Nanobody design against the mRNA interferase YoeB

The target is YoeB from the Parcubacteria group, a member of a family of bacterial toxins that cleave mRNA.

Target sequence: MRIFFTSRFERSFKGLVSQLQQLARMKIDLFRESPFHPTLHTHKLSNSELWAFSVDNKNRVIFRFQKDGEALLINIGDHSIYRKIA

The site considered here takes in the target's mostly looped stretch from Glu33 to Lys44, along with Met1, Glu49, Trp51 and the segment from Phe65 to Gly69. The binder is a nanobody of 119 residues, numbered sequentially and not by an antibody scheme.

Starting binder: QVKLQESGGGLVQPGGSLRLSCASSVPLSRFDAMGWYRQAPGKQRELVAGIVDNGATMYADSVKGRFTISRDDAKNTVFLQMNSLTTEDTAVYYCNAFVNEGGENYNYWGQGTQVTVSS

Backbone model:
Amino acid sequence: MRIFFTSRFERSFKGLVSQLQQLARMKIDLFRESPFHPTLHTHKLSNSELWAFSVDNKNRVIFRFQKDGEALLINIGDHSIYRKIA
Amino acid sequence: QVKLQESGGGLVQPGGSLRLSCASSVPLSRFDAMGWYRQAPGKQRELVAGIVDNGATMYADSVKGRFTISRDDAKNTVFLQMNSLTTEDTAVYYCNAFVNEGGENYNYWGQGTQVTVSS
Repeated sequence: MRIFFTSRFERSFKGLVSQLQQLARMKIDLFRESPFHPTLHTHKLSNSELWAFSVDNKNRVIFRFQKDGEALLINIGDHSIYRKIA
Repeated sequence: QVKLQESGGGLVQPGGSLRLSCASSVPLSRFDAMGWYRQAPGKQRELVAGIVDNGATMYADSVKGRFTISRDDAKNTVFLQMNSLTTEDTAVYYCNAFVNEGGENYNYWGQGTQVTVSS
């Protein structure tokens, strides 16, 4: 599955500490191969076309499935990123 | 109760085609995503193809360009068209429906249908 990143995702990713960046890369690679793998806890956000998967206990990726069989990764960070998708 | 029933498996020669069907006892709109998984002898069950509620599809790299997932909401049915089959496609194929409800993940599975690719 092809993955695209928004400018917001890239800015948020650069702001993560190095260890979290490494974990996020591993989780994104797993997402490419198996987007519904149990360890990702992938779920649709209420009343939205947006979805989320877990990087760790506190950090999530917000994304959207696109009609071309691709995913657009919109943001990464702790639960505060849900307020920024409005 | 959610019930999924696969059909359309069988024996086919390399280069052949099969179409799998998965009938749901409930409207497909109940689910966030549906998909086809397969399990070959001695291997882990793997995602083959998925379709989400907005119509977006996804495929394992090993089946891209050969397999097509589709759904018919009026018939409560998901399909997998499998073309250009090889012996590596031999497996039990399972239909799956996924929903996250109230923060909990729910997966519904069919019983599976055998696909055997042999000359």

All structures and binding changes here come from computation, and none was measured in the lab. The starting binder has no reliable modelled position on the target.

Step 1 changes the binder's Asp32 to Glu in CDR1, Thr57 to Ala and Tyr59 to Ile in CDR2, and Phe98 to Gly in CDR3. Bearing these replacements, the binder is predicted to bind less strongly than the start. Two aromatic rings are removed, but with neither design reliably placed, contacts cannot explain the result.

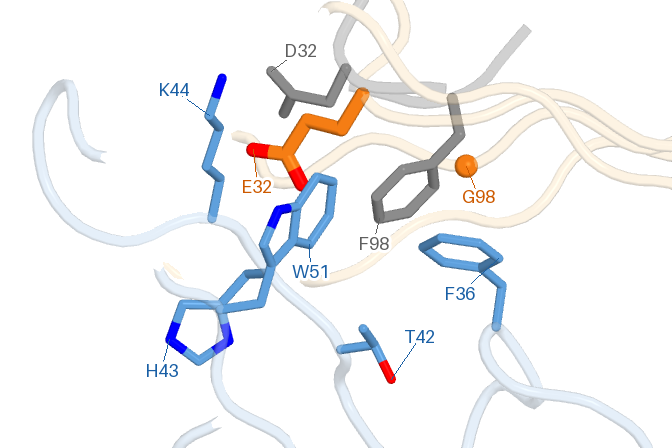
Asp32 to Glu and Phe98 to Gly near target Phe36 and Trp51, with old side chains gray, new ones orange and target residues blue. Throughout, dashed lines are the polar contacts of just the one model drawn; a bond that most other predictions lack is treated as absent in the text.

Step 2 tries Asn54 to Lys in CDR2 and Phe98 to Tyr. With these in place, the binder underperforms the start in the prediction. It gains a positive charge and a hydroxyl, but no definite partners for them.

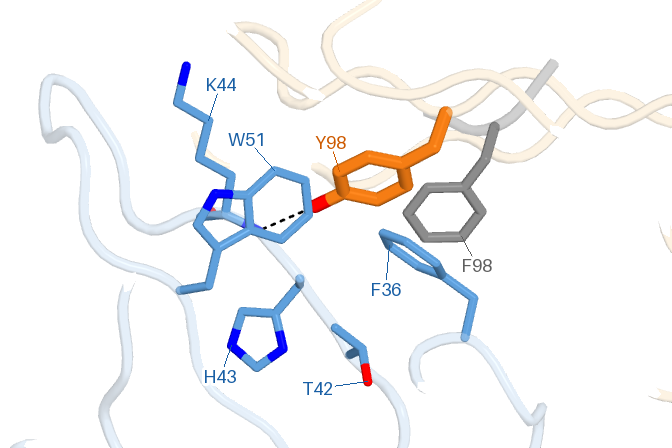
Phe98 to Tyr, with target Phe36, His43 and Trp51.

Step 3 combines Asp32 to Lys, Ala56 to Val in CDR2, Tyr59 to Ser and Phe98 to Leu. Relative to the start, these weaken the predicted association. A charge is reversed and two rings are lost, while the placement stays uncertain.

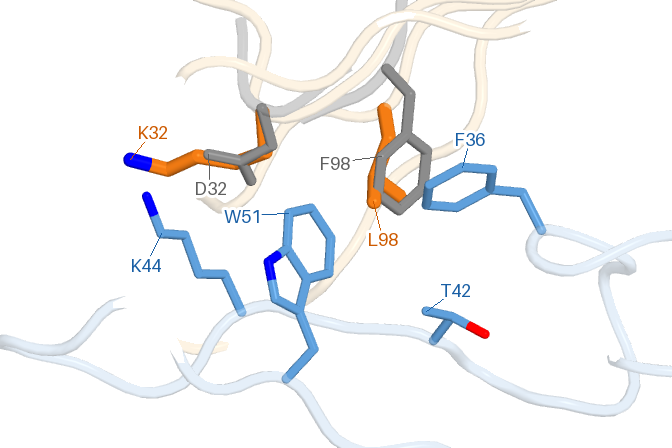
Phe98 to Leu and Asp32 to Lys, with target Phe36, Lys44 and Trp51.

Step 4 builds a variant from the start with Asp32 to Asn, Asp53 to Glu in CDR2, and Asn100 to Asp and Asn105 to Ala in CDR3. It is the weaker predicted binder. Moving a negative charge from CDR1 to CDR3 comes with no settled interface.

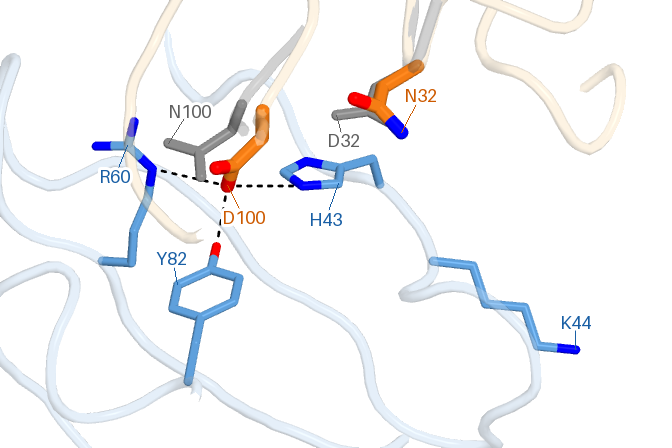
Asn100 to Asp and Asp32 to Asn near target His43, Lys44, Arg60 and Tyr82, with the old binder laid onto the new pose.

Step 5 makes the replacements Asp32 to Glu, Thr57 to Ser, Tyr59 to Leu and Asn105 to Ser. Their computed effect on binding is negative. Three side chains shrink, though there are no dependable contacts to show whether that matters.

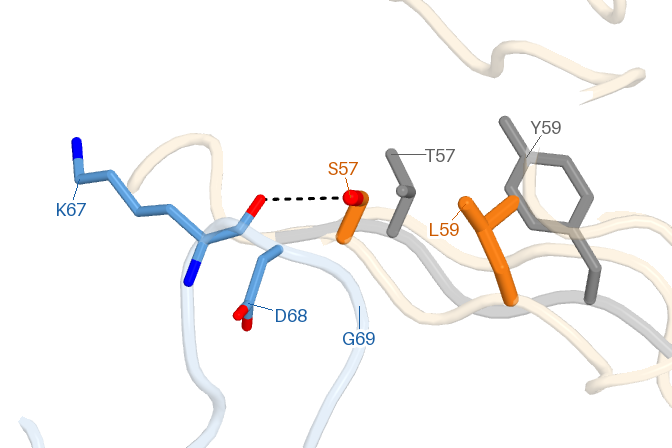
Thr57 to Ser and Tyr59 to Leu, with target Lys67, Asp68 and Gly69.

Step 6 introduces Val52 to Arg, Ala56 to Asn and Thr57 to Ile in CDR2, plus Asn105 to His. According to the model, these decrease binding. A long, charged side chain replaces a compact hydrophobic one at position 52, but the docking is too doubtful to assign a cause.

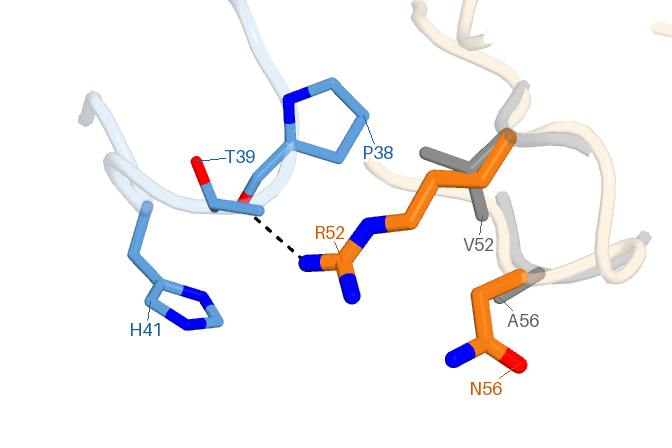
Val52 to Arg and Ala56 to Asn near target Pro38, Thr39 and His41, with the old binder laid onto the new pose.

Step 7 pairs Asp53 to Glu with Thr57 to Ala. Bearing both, the binder is expected to bind less strongly. The acid is lengthened and a hydroxyl removed, and the complex remains poorly defined.

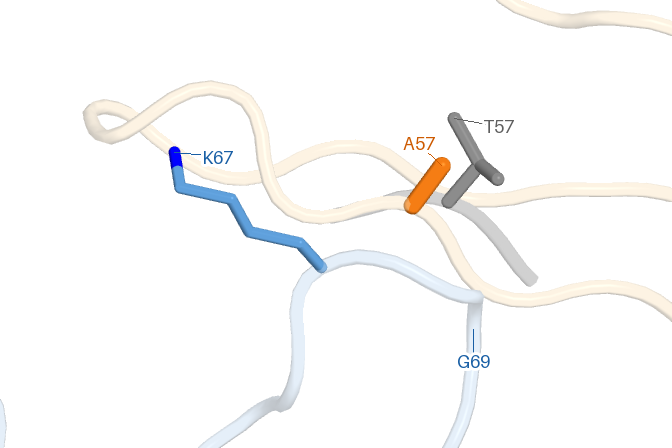
Thr57 to Ala, with target Lys67 and Gly69.

Step 8 changes Asp32 to Ile and Ala33 to Met in CDR1, and Asn54 to Val and Met58 to Ile in CDR2. With these in place, the binder is predicted to underperform the start. The loops become more hydrophobic without finding a clear position on the target.

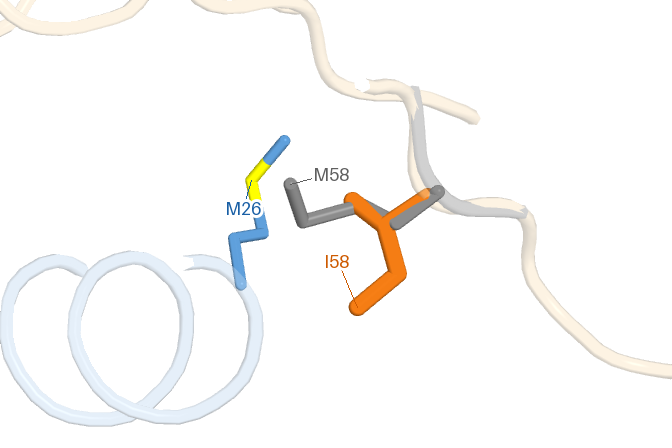
Met58 to Ile near target Met26, with the old binder laid onto the new pose.

Step 9 tries Asp32 to Tyr, Asp53 to Lys, Asn54 to Ala and Ala56 to Ile. Relative to the start, they weaken the modelled association. Two acids disappear and a base is added, with no trustworthy contacts to interpret.

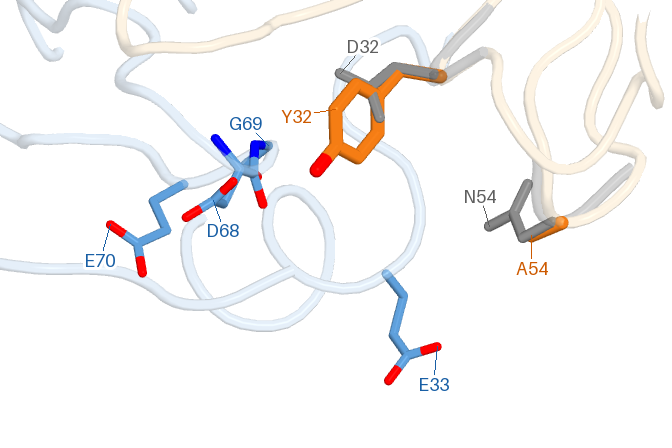
Asp32 to Tyr and Asn54 to Ala near target Glu33, Asp68 and Glu70, with the old binder laid onto the new pose.

Step 10 builds on the start with Val52 to Ile, Met58 to Phe, Phe98 to Tyr and Asn105 to Trp. This variant is the weaker binder in the prediction. All four side chains grow, but the uncertain placement leaves their separate effects unknown.

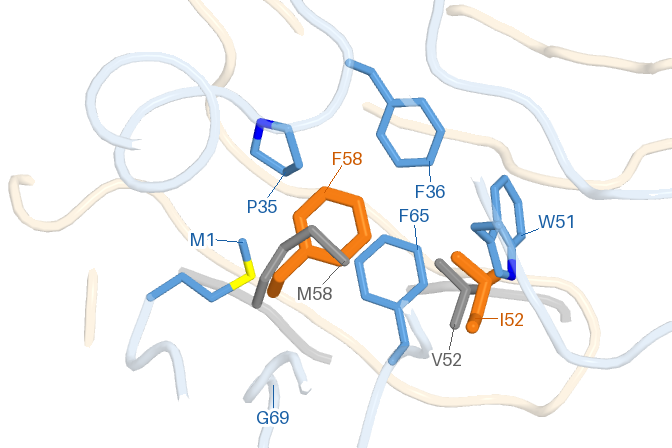
Met58 to Phe and Val52 to Ile, with target Pro35, Phe36, Trp51 and Phe65.

Step 11 combines Asp32 to Trp, Asn54 to Tyr, Thr57 to Asn and Asn105 to Gln. The predicted effect on binding is negative. Two added aromatic side chains bring no defined interface, and the start remains the best design so far.

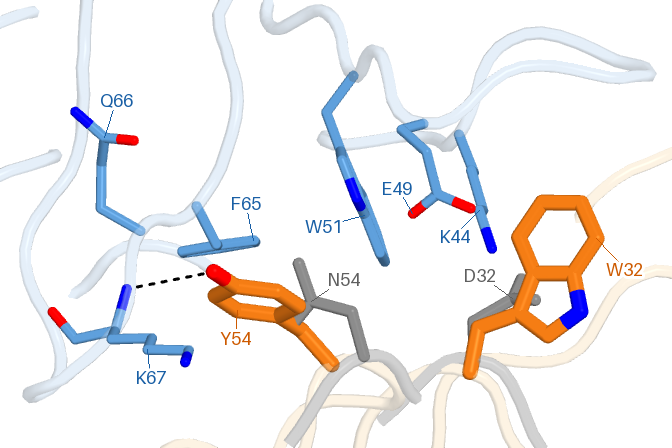
Asn54 to Tyr and Asp32 to Trp, with target Lys44, Glu49, Trp51 and Phe65.

Step 12 makes the replacements Met58 to Phe and, in CDR3, Asn107 to His. According to the model, the pair increases binding, and both are carried forward. The binder now has a definite position, with its Phe58 resting against the target's Met1, Pro35, Phe36 and Phe65, while His107 only grazes target Phe36. A rigid ring plausibly suits this nonpolar cluster better than flexible methionine. Still, neither replacement is tested alone, and Phe58 did not help enough to lift the variant in step 10.

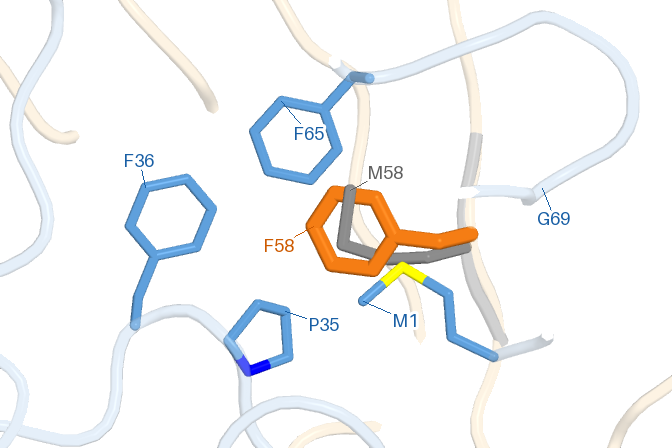
Met58 to Phe, with target Met1, Pro35, Phe36 and Phe65.

Step 13 tries Asn105 to Gln alone. Bearing this replacement, the binder has about the same predicted strength as the best design so far. Asn105 only brushes the target's His41, Thr42 and His43, whereas the longer Gln lies against His41 and hydrogen bonds to the backbone of His41 and Thr42. These bonds may merely repay the cost of displacing water and ordering a longer side chain. The replacement is not kept.

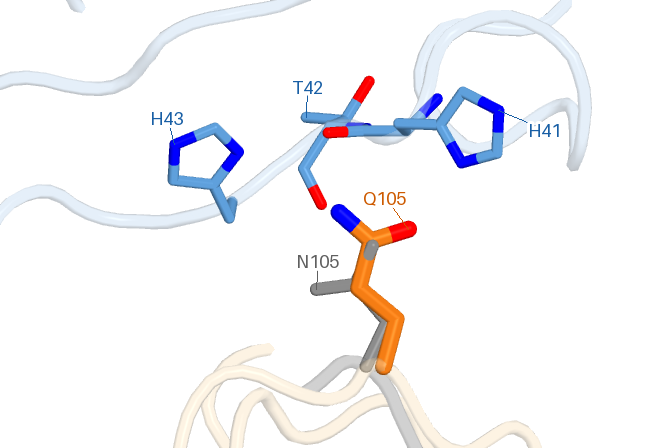
Asn105 to Gln, with target His41, Thr42 and His43.

Step 14 tries Phe98 to Tyr alone. With it in place, the binder roughly matches the best design so far in the prediction. Either ring sits against the target's Phe36, His43 and Trp51, and Tyr adds a hydrogen bond to the backbone of target Lys44. Meanwhile the binder's Asn100 loses its contact with target His43, which may cancel the gain. Phe98 stays.

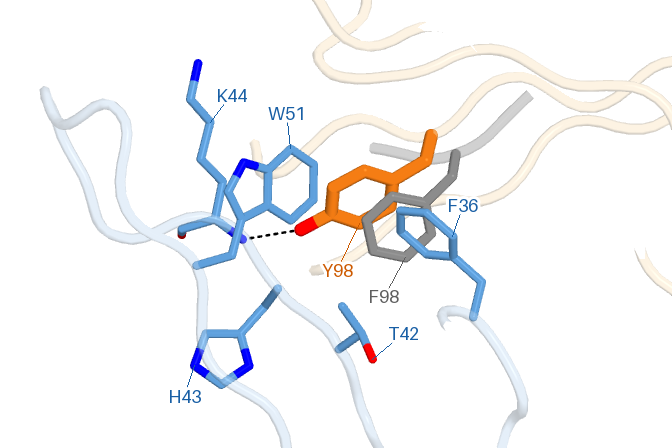
Phe98 to Tyr, with target Phe36, His43, Lys44 and Trp51.

Step 15 changes Ala56 to Tyr and, in CDR3, Asn100 to Tyr, Glu104 to Lys and Asn105 to Gln. Relative to the best design so far, these greatly strengthen the predicted association, and all four are kept. Ala56 scarcely reaches the target's Phe65 and Gln66, while Tyr56 lies against both and against Lys67, presumably because its ring spans the gap. Tyr100 contacts target His43, as Asn100 did. Gln105 now rests on target Pro38 and His41, hydrogen bonding to the backbone of Pro38 and to His41. Position 104 has no steady contact as either Glu or Lys.

The rest of the interface shifts too. The binder's His107 settles against target Phe36 and hydrogen bonds to its backbone, and Phe58 reaches target Gly69. Binder Thr57 loses a backbone hydrogen bond to Gly69, and Phe98 leaves target Trp51. No single replacement can take the credit, and Gln105 alone was neutral in step 13.

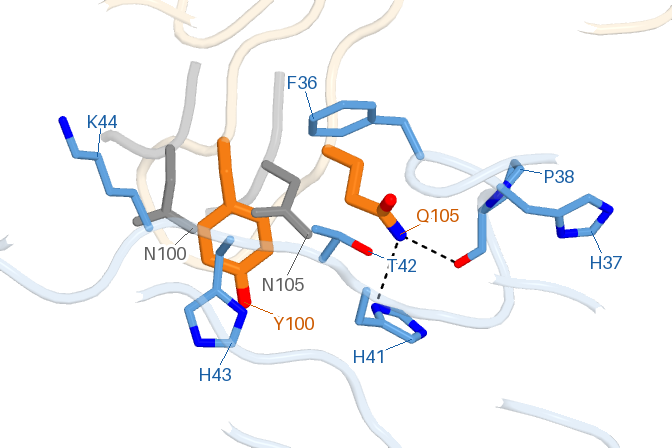
Asn105 to Gln and Asn100 to Tyr, with target Pro38, His41 and His43.

Step 16 builds a Phe98 to Tyr variant from this new best design. It is the stronger predicted binder, and Tyr98 is kept. In this setting Phe98 rests only on target Phe36. Tyr keeps that contact, adds one with target Thr42 and hydrogen bonds to its backbone, while the binder's Tyr100 gains contact with target His41. The same replacement was neutral in step 14, so the hydroxyl's value seems to depend on its surroundings: here it finds a partner with no neighbouring contact lost.

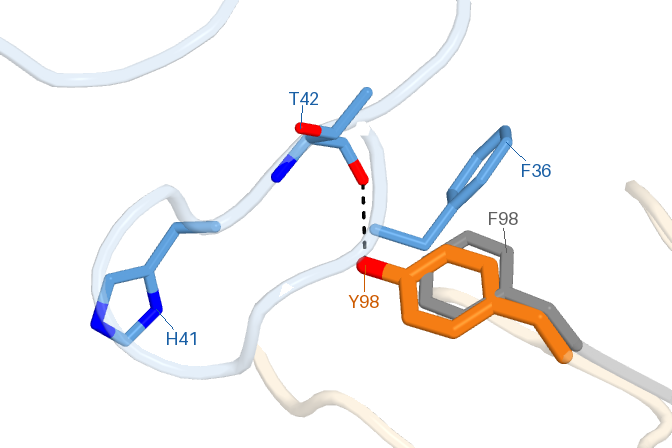
Phe98 to Tyr, with target Phe36, His41 and Thr42.

Step 17 combines Asp32 to Val, Val52 to Lys, Thr57 to Leu and Gln105 to His. The computed effect on binding is strongly negative, and none is kept. The binder no longer has a reliable position. Beforehand, Asp32 and Thr57 only skim the target's Trp51 and Gly69, respectively, but Val52 nestles against target Phe36, Trp51 and Phe65, where a lysine's charge would probably be costly to bury. His105 may also be unable to reproduce Gln's hydrogen bonds to target Pro38 and His41. Either explanation is an inference, since four residues change together.

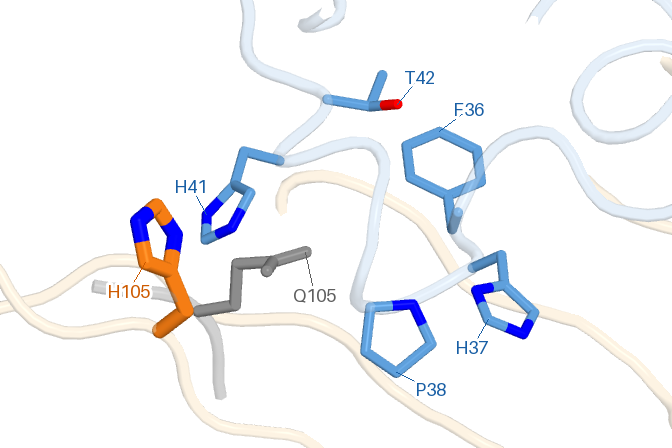
Gln105 to His near target Pro38 and His41, with the variant laid onto the earlier design's pose.

The best design overall comes from step 16. It differs from the start at Tyr56, Phe58, Tyr98, Tyr100, Lys104, Gln105 and His107, is predicted to bind far better, and has a confidently modelled interface.

Final binder: QVKLQESGGGLVQPGGSLRLSCASSVPLSRFDAMGWYRQAPGKQRELVAGIVDNGYTFYADSVKGRFTISRDDAKNTVFLQMNSLTTEDTAVYYCNAYVYEGGKQYHYWGQGTQVTVSS

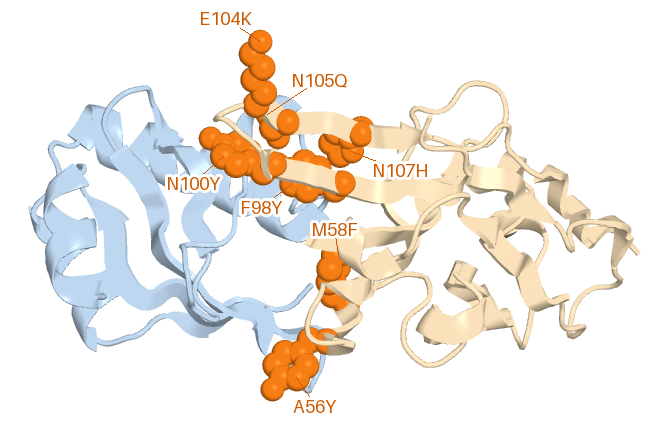
The whole final complex, with the target pale blue, the binder pale orange and side chains that differ from the start as orange spheres.

The predictions favor a binder that surrounds the target's Phe36, here with Ala33, Val52, Phe58, Tyr98 and His107. In CDR2, they favor a compact hydrophobic residue at 52 against target Trp51 and Phe65, a ring at 58 over target Met1, Pro35 and Phe65, and Tyr at 56 along target Phe65 to Lys67. Two unchanged binder residues supply polar contacts: Asp53 forms a salt bridge with target Lys44, and Asn54 hydrogen bonds to target Glu49.

In CDR3, the favored side chains combine close packing with hydrogen bonds to the target's loop backbone: Tyr98 to Thr42, Gln105 to Pro38 and His107 to Phe36. Binder Tyr100 adds a ring against target His41 and His43. Only Tyr98 shows a predicted gain on its own, and only after step 15. The predictions argue against a positive charge at 52 or losing the ring at 98, although both appear only alongside other replacements, and against assuming that an extra hydrogen bond will strengthen binding by itself.